# Substitutions in a nanobody modelled against a putative Se/S carrier protein

The target was the putative Se/S carrier protein-like domain-containing protein of *Tetragenococcus halophilus*.

Target sequence: MECLLTFSNTHQVMKAEDVLNKQNIFTKPMPLPRDLGDFCGISLRIDRGQIEQGCEILRCNDVNLDGIYDIIQKNNKKEYVPWQN

Starting nanobody, numbered sequentially rather than by an antibody scheme: QVQLVESGGGMVQPGGSLRLSCAASGFTFSEYYMSWVRRAPGKGPEWVSVIGVHTNEASYADSVEGRFTISRDNAKNTLYLQMNSLKPEDTALYYCARIDNDGSPYGSSYWGQGTQVTVSS

Backbone model:
Amino acid sequence: MECLLTFSNTHQVMKAEDVLNKQNIFTKPMPLPRDLGDFCGISLRIDRGQIEQGCEILRCNDVNLDGIYDIIQKNNKKEYVPWQN
Amino acid sequence: QVQLVESGGGMVQPGGSLRLSCAASGFTFSEYYMSWVRRAPGKGPEWVSVIGVHTNEASYADSVEGRFTISRDNAKNTLYLQMNSLKPEDTALYYCARIDNDGSPYGSSYWGQGTQVTVSS
């Protein structure tokens, strides 16, 4: 199960990708889903089990994370639901 | 001047393979997220894949996952799309796109002219 991390611009996305990768937390870029609003930006997919560690790494490296969403596969369609906890 | 030039398209039978290339110039290729977008006849643009800047990790549209592989060679300023197990539904004009700081792959101002892929018996 994966989560989606959202950011305000691609500079923050690239910094997030870099600092997480250096700690062996791998992310996959994807376009910000239209369901989440604006047409701007790239977001990152991350394993749900790594969210808490990932958020700590981002905080320690001054990366501004905008949001976290659970990625739910439903009827062959992905839905994005705010992550709790 | 940003330039993106796609190549490698052609006609192929269902089940066949093609490898697309995109030659980039006029910008620091290694610093940008790059993507493939396709436009089937009579349809709007469909995002196909995007590749990481600091990793070789990538995401794919559900319709191509498991069959297509995006890659980049930063030393050659070139983006690639390996397309296997091609289906008639993959027939489209394929574009290389640079993702701007404030734009999506669909809204980017920097697309190539595209390379045609046609899958038919």
């Amino acid at each position: 199960m994966e989560c989606l991390l959202t950011f305000s611009n691609t500079h923050q996305v690239m910094k997030a990708e870099d600092v997480l990768n250096k700690q062996n937390i791998f992310t996959k870029p994807m376009p910000l889903p239209r369901d989440l609003g604006d047409f701007c930006g790239i977001s990152l997919r991350i394993d749900r089990g790594q969210i808490e560690q990932g958020c700590e790494i981002l905080r320690c490296n001054d990366v501004n994370l905008d949001g976290i969403y659970d990625i739910i596969q439903k009827n062959n369609k992905k839905e994005y639901v705010p992550w709790q906890n | 001047q940003v330039q993106l030039v796609e190549s490698g398209g052609g006609m192929v039978q269902p089940g066949g393979s093609l490898r697309l290339s995109c030659a980039a110039s006029g910008f620091t290729f290694s610093e940008y997220y790059m993507s493939w977008v396709r436009r089937a006849p009579g349809k709007g643009p469909e995002w196909v894949s995007v590749i990481g800047v600091h990793t070789n990790e990538a995401s794919y549209a559900d319709s191509v996952e498991g069959r297509f592989t995006i890659s980049r060679d930063n030393a050659k300023n070139t983006l690639y799309l390996q397309m296997n197990s091609l289906k008639p539904e993959d027939t489209a004009l394929y574009y290389c796109a640079r993702i701007d700081n404030d734009g999506s792959p669909y809204g980017s101002s920097y697309w190539g002219q595209g390379t045609q892929v046609t899958v038919s018996s």

All structures and binding effects described here were predicted by computation, and none was measured.

## 1. E57Q

Glu57, in the binder's CDR2 loop, lay against target Thr27 and Lys28. Its replacement by glutamine was disfavored by the calculation. Gln57 kept both contacts, which suggested that the negative charge had been useful, perhaps through attraction to Lys28.

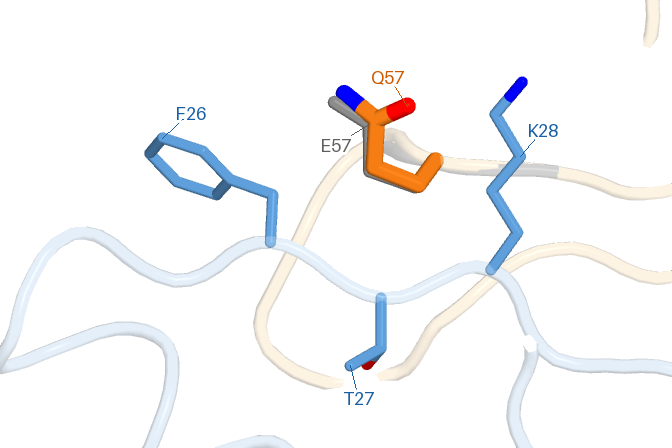
E57Q, with the old side chain in gray, the new one in orange, and target Phe26, Thr27 and Lys28 in blue. Each close-up shows one of several predicted models, with close polar atoms joined by dashes; the text follows the consensus of the predictions, so the two can differ.

## 2. D100F

Phenylalanine replaced CDR3 residue Asp100, which only grazed target Thr10. The modelled interface deteriorated. Phe100 made a backbone hydrogen bond to Thr10, but binder Pro105 left target Pro31, possibly because the loop had shifted.

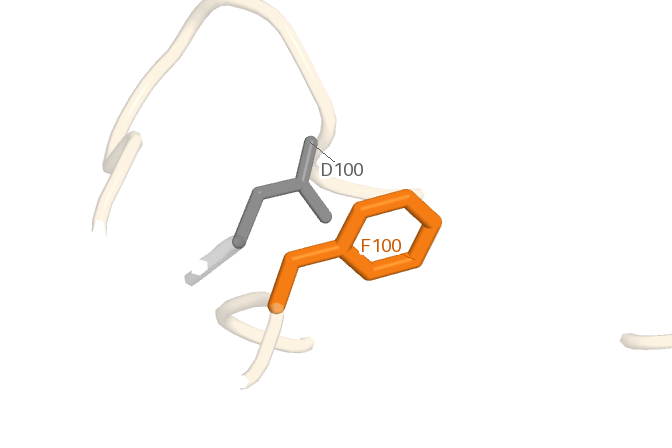
The D100F substitution in the binder.

## 3. D102G

Asp102 of CDR3, in marginal contact with target Cys40, became glycine. This was predicted to stabilize the complex, and the variant replaced the starting nanobody as the working design. Gly102 formed a backbone hydrogen bond to target Thr10, binder His54 formed one to target Asn21, and binder Val50 moved from target Met30 to Pro31. Glycine may have let the loop settle closer while removing an unhelpful charge.

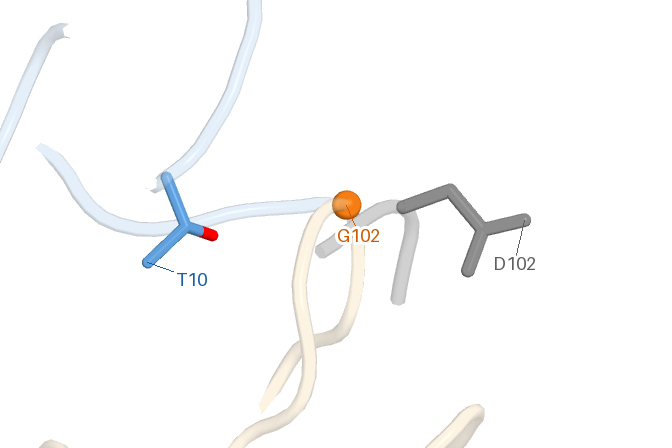
D102G beside target Thr10.

## 4. V50W, V53Y and S104D

Three binder residues changed together: Val50, which touched target Pro29 and Pro31; Val53, which met Met14 and Glu17; and Ser104, which rested on Cys40. The calculation strongly disfavored the variant. No reliable binding pose emerged. The two aromatic rings may have crowded the interface, although no single substitution could be blamed.

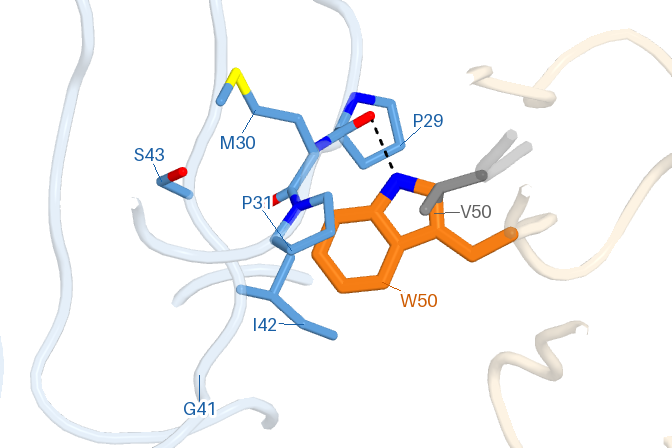
V50W among target Pro29, Met30, Pro31, Gly41, Ile42 and Ser43.

## 5. D100G

Binder Asp100, still at the edge of target Thr10, was reduced to glycine. The modelled interaction became much weaker. Gly100 gained a backbone hydrogen bond to Thr10 while binder Gly102 lost its own, suggesting that the aspartate had helped to shape the loop.

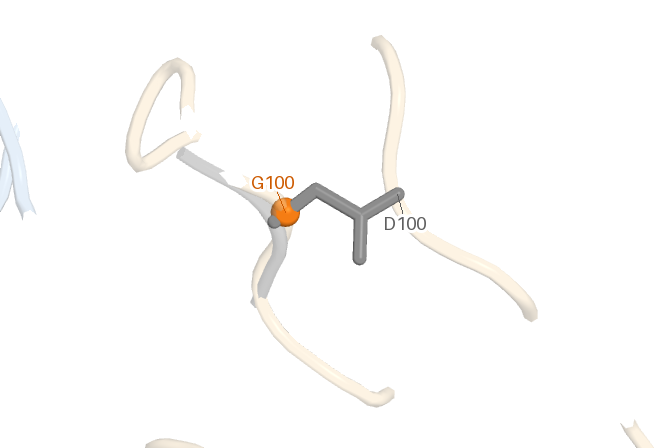
The binder's D100G substitution.

## 6. G52W, I99F and P105L

This variant enlarged binder Gly52, which skimmed target Glu17 and Pro29, together with Ile99 and Pro105, which lay on target Ile42 and Pro31, respectively. The combination was predicted to be very harmful. The nanobody could not be placed with confidence, plausibly because the added bulk did not fit.

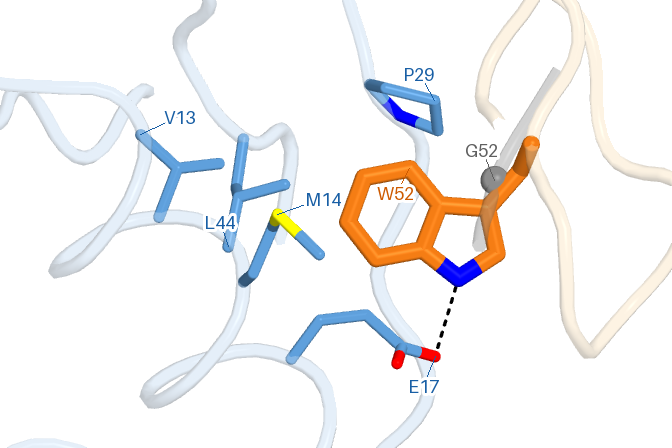
G52W with target Val13, Met14, Glu17, Pro29 and Leu44.

## 7. G52S

Serine was introduced alone at binder Gly52, next to target Glu17 and Pro29. It was predicted to be harmless but offered no advantage, and was not kept. Ser52 packed against Pro29 and binder Asn101 gained a hydrogen bond to target Thr10, perhaps offsetting the loss of backbone hydrogen bonds from binder Val53 and His54 to Glu17.

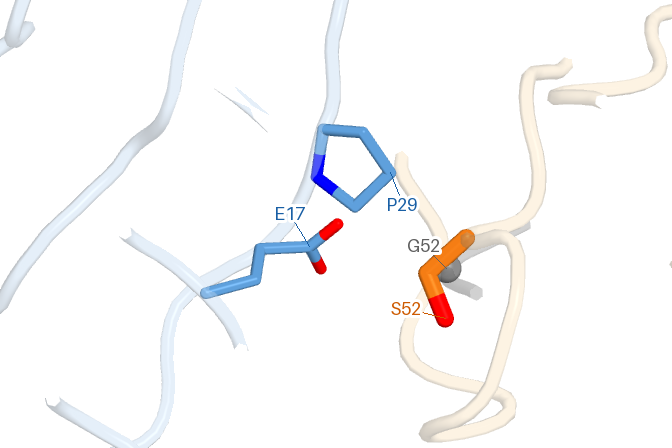
G52S near target Glu17 and Pro29.

## 8. E57V

Valine replaced binder Glu57, which in the working design touched target Phe26, Thr27 and Lys28. The modelled interface deteriorated sharply. Val57 exchanged Thr27 for target Pro29, and binder Val53 and His54 lost their backbone hydrogen bonds to target Glu17. Since G52S had tolerated those losses, the missing charge or the branched shape was a likelier cause.

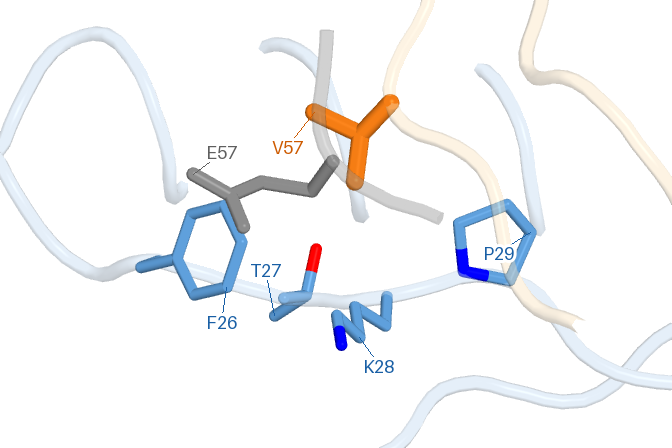
E57V against target Phe26, Thr27, Lys28 and Pro29.

## 9. D100H

Binder Asp100, with its faint contact to target Thr10, became histidine. This was predicted to destabilize the complex greatly. His100 made a backbone hydrogen bond to Thr10, but binder Pro105 parted from target Pro31, and binder His54 lost its bond to target Asn21. Large and small replacements had now both fared poorly, pointing to a role for the aspartate's charge or its influence on loop shape.

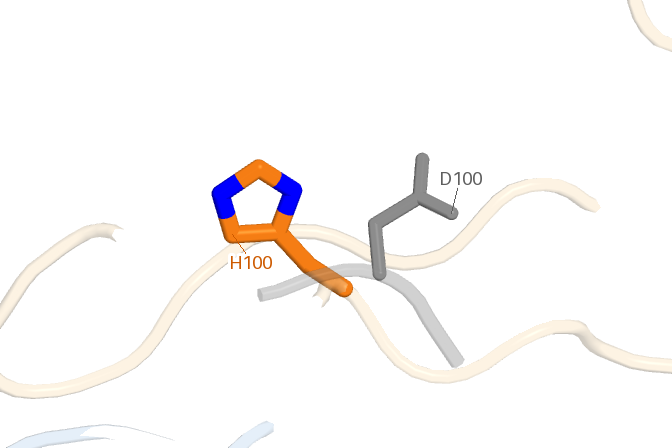
The D100H substitution in the binder.

## 10. E57W, G102D and P105R

The binder residues changed were Glu57, lying along target Phe26 to Lys28; Gly102, bonded to Thr10; and Pro105, resting on Pro31. The modelled interaction grew far weaker. Trp57 lost Thr27, the restored Asp102 found no steady partner, and Arg105 touched target Cys40 instead of Pro31. Any of these changes could have contributed.

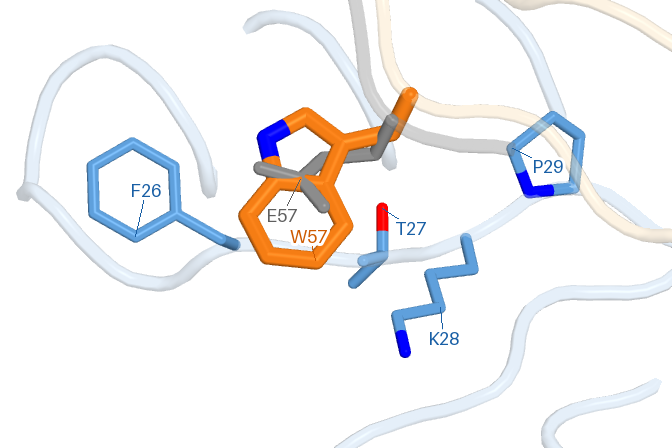
E57W alongside target Phe26, Thr27, Lys28 and Pro29.

## 11. P105I

Isoleucine took the place of CDR3 residue Pro105, which sat against target Pro31. The calculation favored this substitution, and it joined D102G in the working design. Ile105 retained the nonpolar contact. Binder Asn101 gained packing against target Asn9 and a hydrogen bond to Thr10, although binder Gly102 and His54 lost their backbone bonds to target Thr10 and Asn21. Releasing proline's backbone constraint may have allowed CDR3 to fit better.

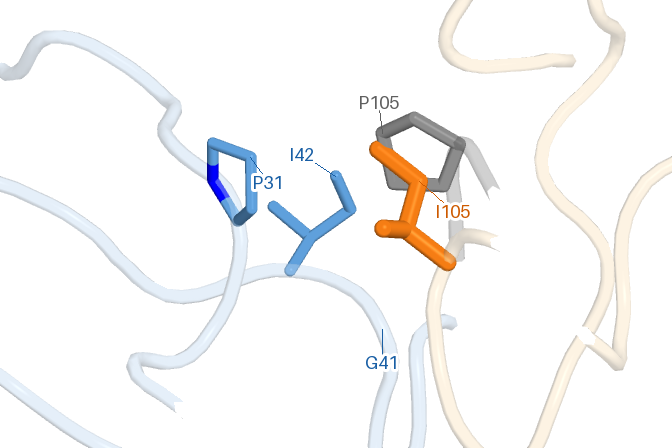
P105I with target Pro31, Gly41 and Ile42.

## 12. N101D

Binder Asn101, which touched target Asn9 and hydrogen-bonded to Thr10, became aspartate. The substitution was predicted to be harmful. Asp101 kept these partners and added a hydrogen bond to target His11, so its contacts did not explain the result. Partly burying a charge may have carried a cost.

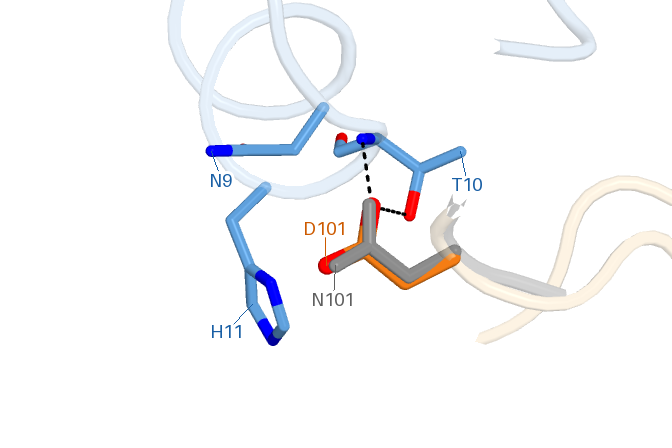
N101D beside target Asn9, Thr10 and His11.

## 13. E57S

Binder Glu57, spanning target Phe26 to Lys28, was shortened to serine. The modelled interaction weakened. Ser57 hydrogen-bonded to target Glu17 and the Thr27 backbone, while binder Val53 and His54 lost their backbone bonds to Glu17. The new bonds apparently did not repay these losses and the removal of glutamate's packing and charge.

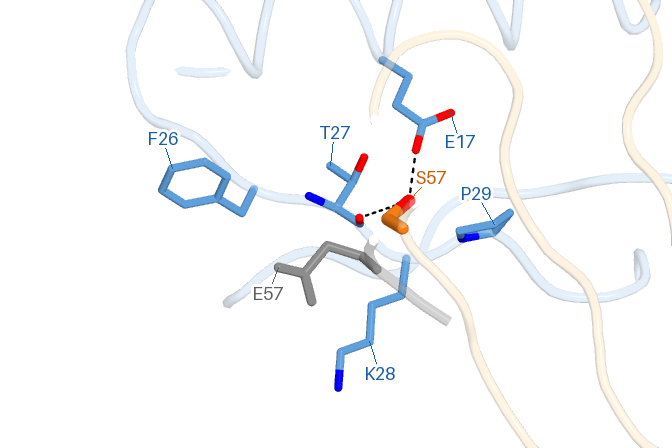
E57S with target Glu17 and Phe26 to Pro29.

## 14. G52S, V53P and E57S

Three CDR2 residues changed: Gly52, close to target Glu17 and Pro29; Val53, which touched Met14 and bonded through its backbone to Glu17; and Glu57, along Phe26 to Lys28. The modelled interface improved, and all three substitutions entered the working design.

Ser52 hydrogen-bonded to Glu17, Pro53 kept the Met14 contact, and Ser57 bonded to the Thr27 backbone. Binder His54 and Thr55 lost their backbone bonds to Glu17, but His54 gained a hydrogen bond to target Asp18. Proline cannot donate a backbone hydrogen bond, so the Ser52 hydroxyl may have taken over that role in a stiffer loop. Neither serine had helped alone and V53P was never isolated, so the gain could be assigned only to the combination.

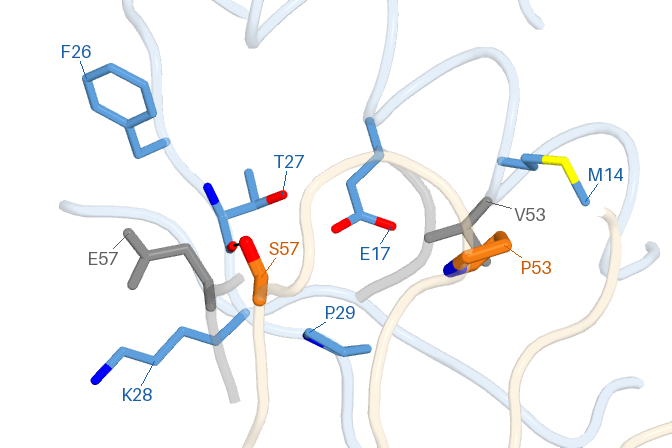
E57S and V53P with target Met14, Glu17 and Phe26 to Pro29.

## 15. Y33E, S57P and D100E

This variant altered binder Tyr33, Ser57 and Asp100. Tyr33 of CDR1 lay against target Val13, Met14, Pro29 and Ile42 and hydrogen-bonded to Glu17; Ser57 bonded to target Thr27, and Asp100 brushed Thr10. The set was heavily disfavored by the calculation, and no dependable pose was found. Placing a carboxylate in a nonpolar patch beside Glu17 was a plausible cause, though not tested separately.

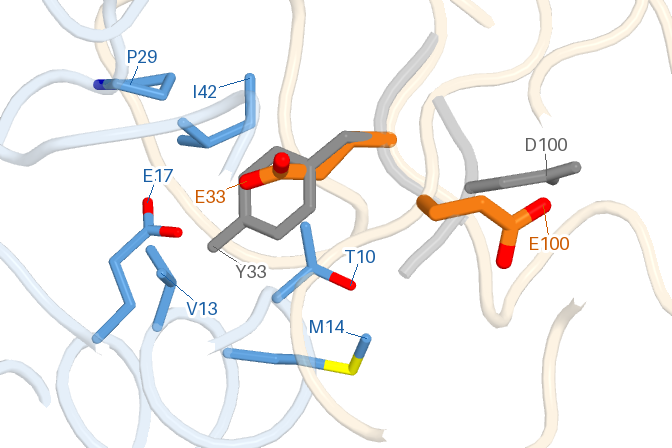
Y33E and D100E laid onto the earlier design's pose, with target Thr10, Val13, Met14, Glu17, Pro29 and Ile42.

## 16. I51M

Methionine replaced CDR2 residue Ile51, which scarcely reached target Pro29. This was predicted to destabilize the complex markedly. Met51 remained equally peripheral, while binder Ser104 lost its backbone bond to target Asp38 and binder Tyr106 met target Arg34. The local contacts did not explain so large an effect; isoleucine may have supported the nanobody's own packing.

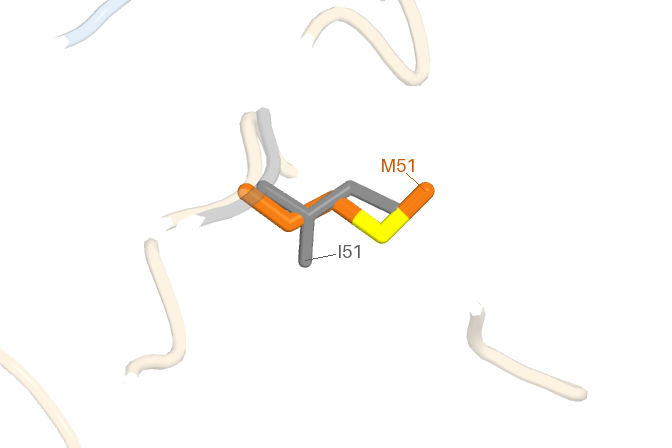
The binder's I51M substitution.

## The final design and the target's preferences

The best design was variant 14, which carried G52S, V53P, E57S, D102G and P105I. The calculation strongly favored it over the starting nanobody and modelled its interface with confidence.

Final sequence: QVQLVESGGGMVQPGGSLRLSCAASGFTFSEYYMSWVRRAPGKGPEWVSVISPHTNSASYADSVEGRFTISRDNAKNTLYLQMNSLKPEDTALYYCARIDNGGSIYGSSYWGQGTQVTVSS

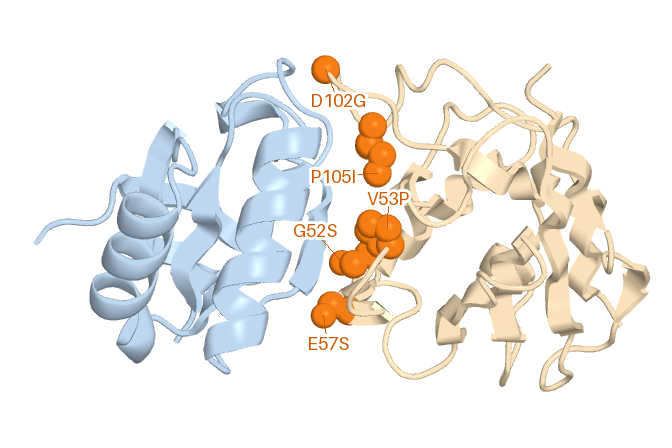
The final complex, with the target in pale blue, the binder in pale orange and the substituted side chains as orange spheres.

The predictions favored a nonpolar center surrounded by hydrogen bonds. The binder's aromatic Tyr33 covered target Val13, Met14, Pro29 and Ile42, supported by Val50, Pro53 and Ile99, while binder Trp47 and Ile105 met target Pro31. Hydroxyl-bearing residues at binder positions 33, 52 and 55 suited target Glu17, and binder His54 paired with Asp18. Binder Ser57 and Ser59 engaged the target backbone at Thr27 and Pro29, and framework Asp62 formed a salt bridge with target Lys78. Many of these roles were inferred from contacts alone.

In CDR3, the calculation preferred aspartate at 100, neutral asparagine at 101, glycine at 102 and isoleucine at 105, with the backbone of Gly103 and Ser104 bonded to target Asp38, Phe39 and Gly41. It disfavored replacing binder Asp100, methionine at 51, changing Glu57 on its own, and combinations that brought bulky rings to positions 50, 52, 53 and 99 or charges to positions 33 and 105.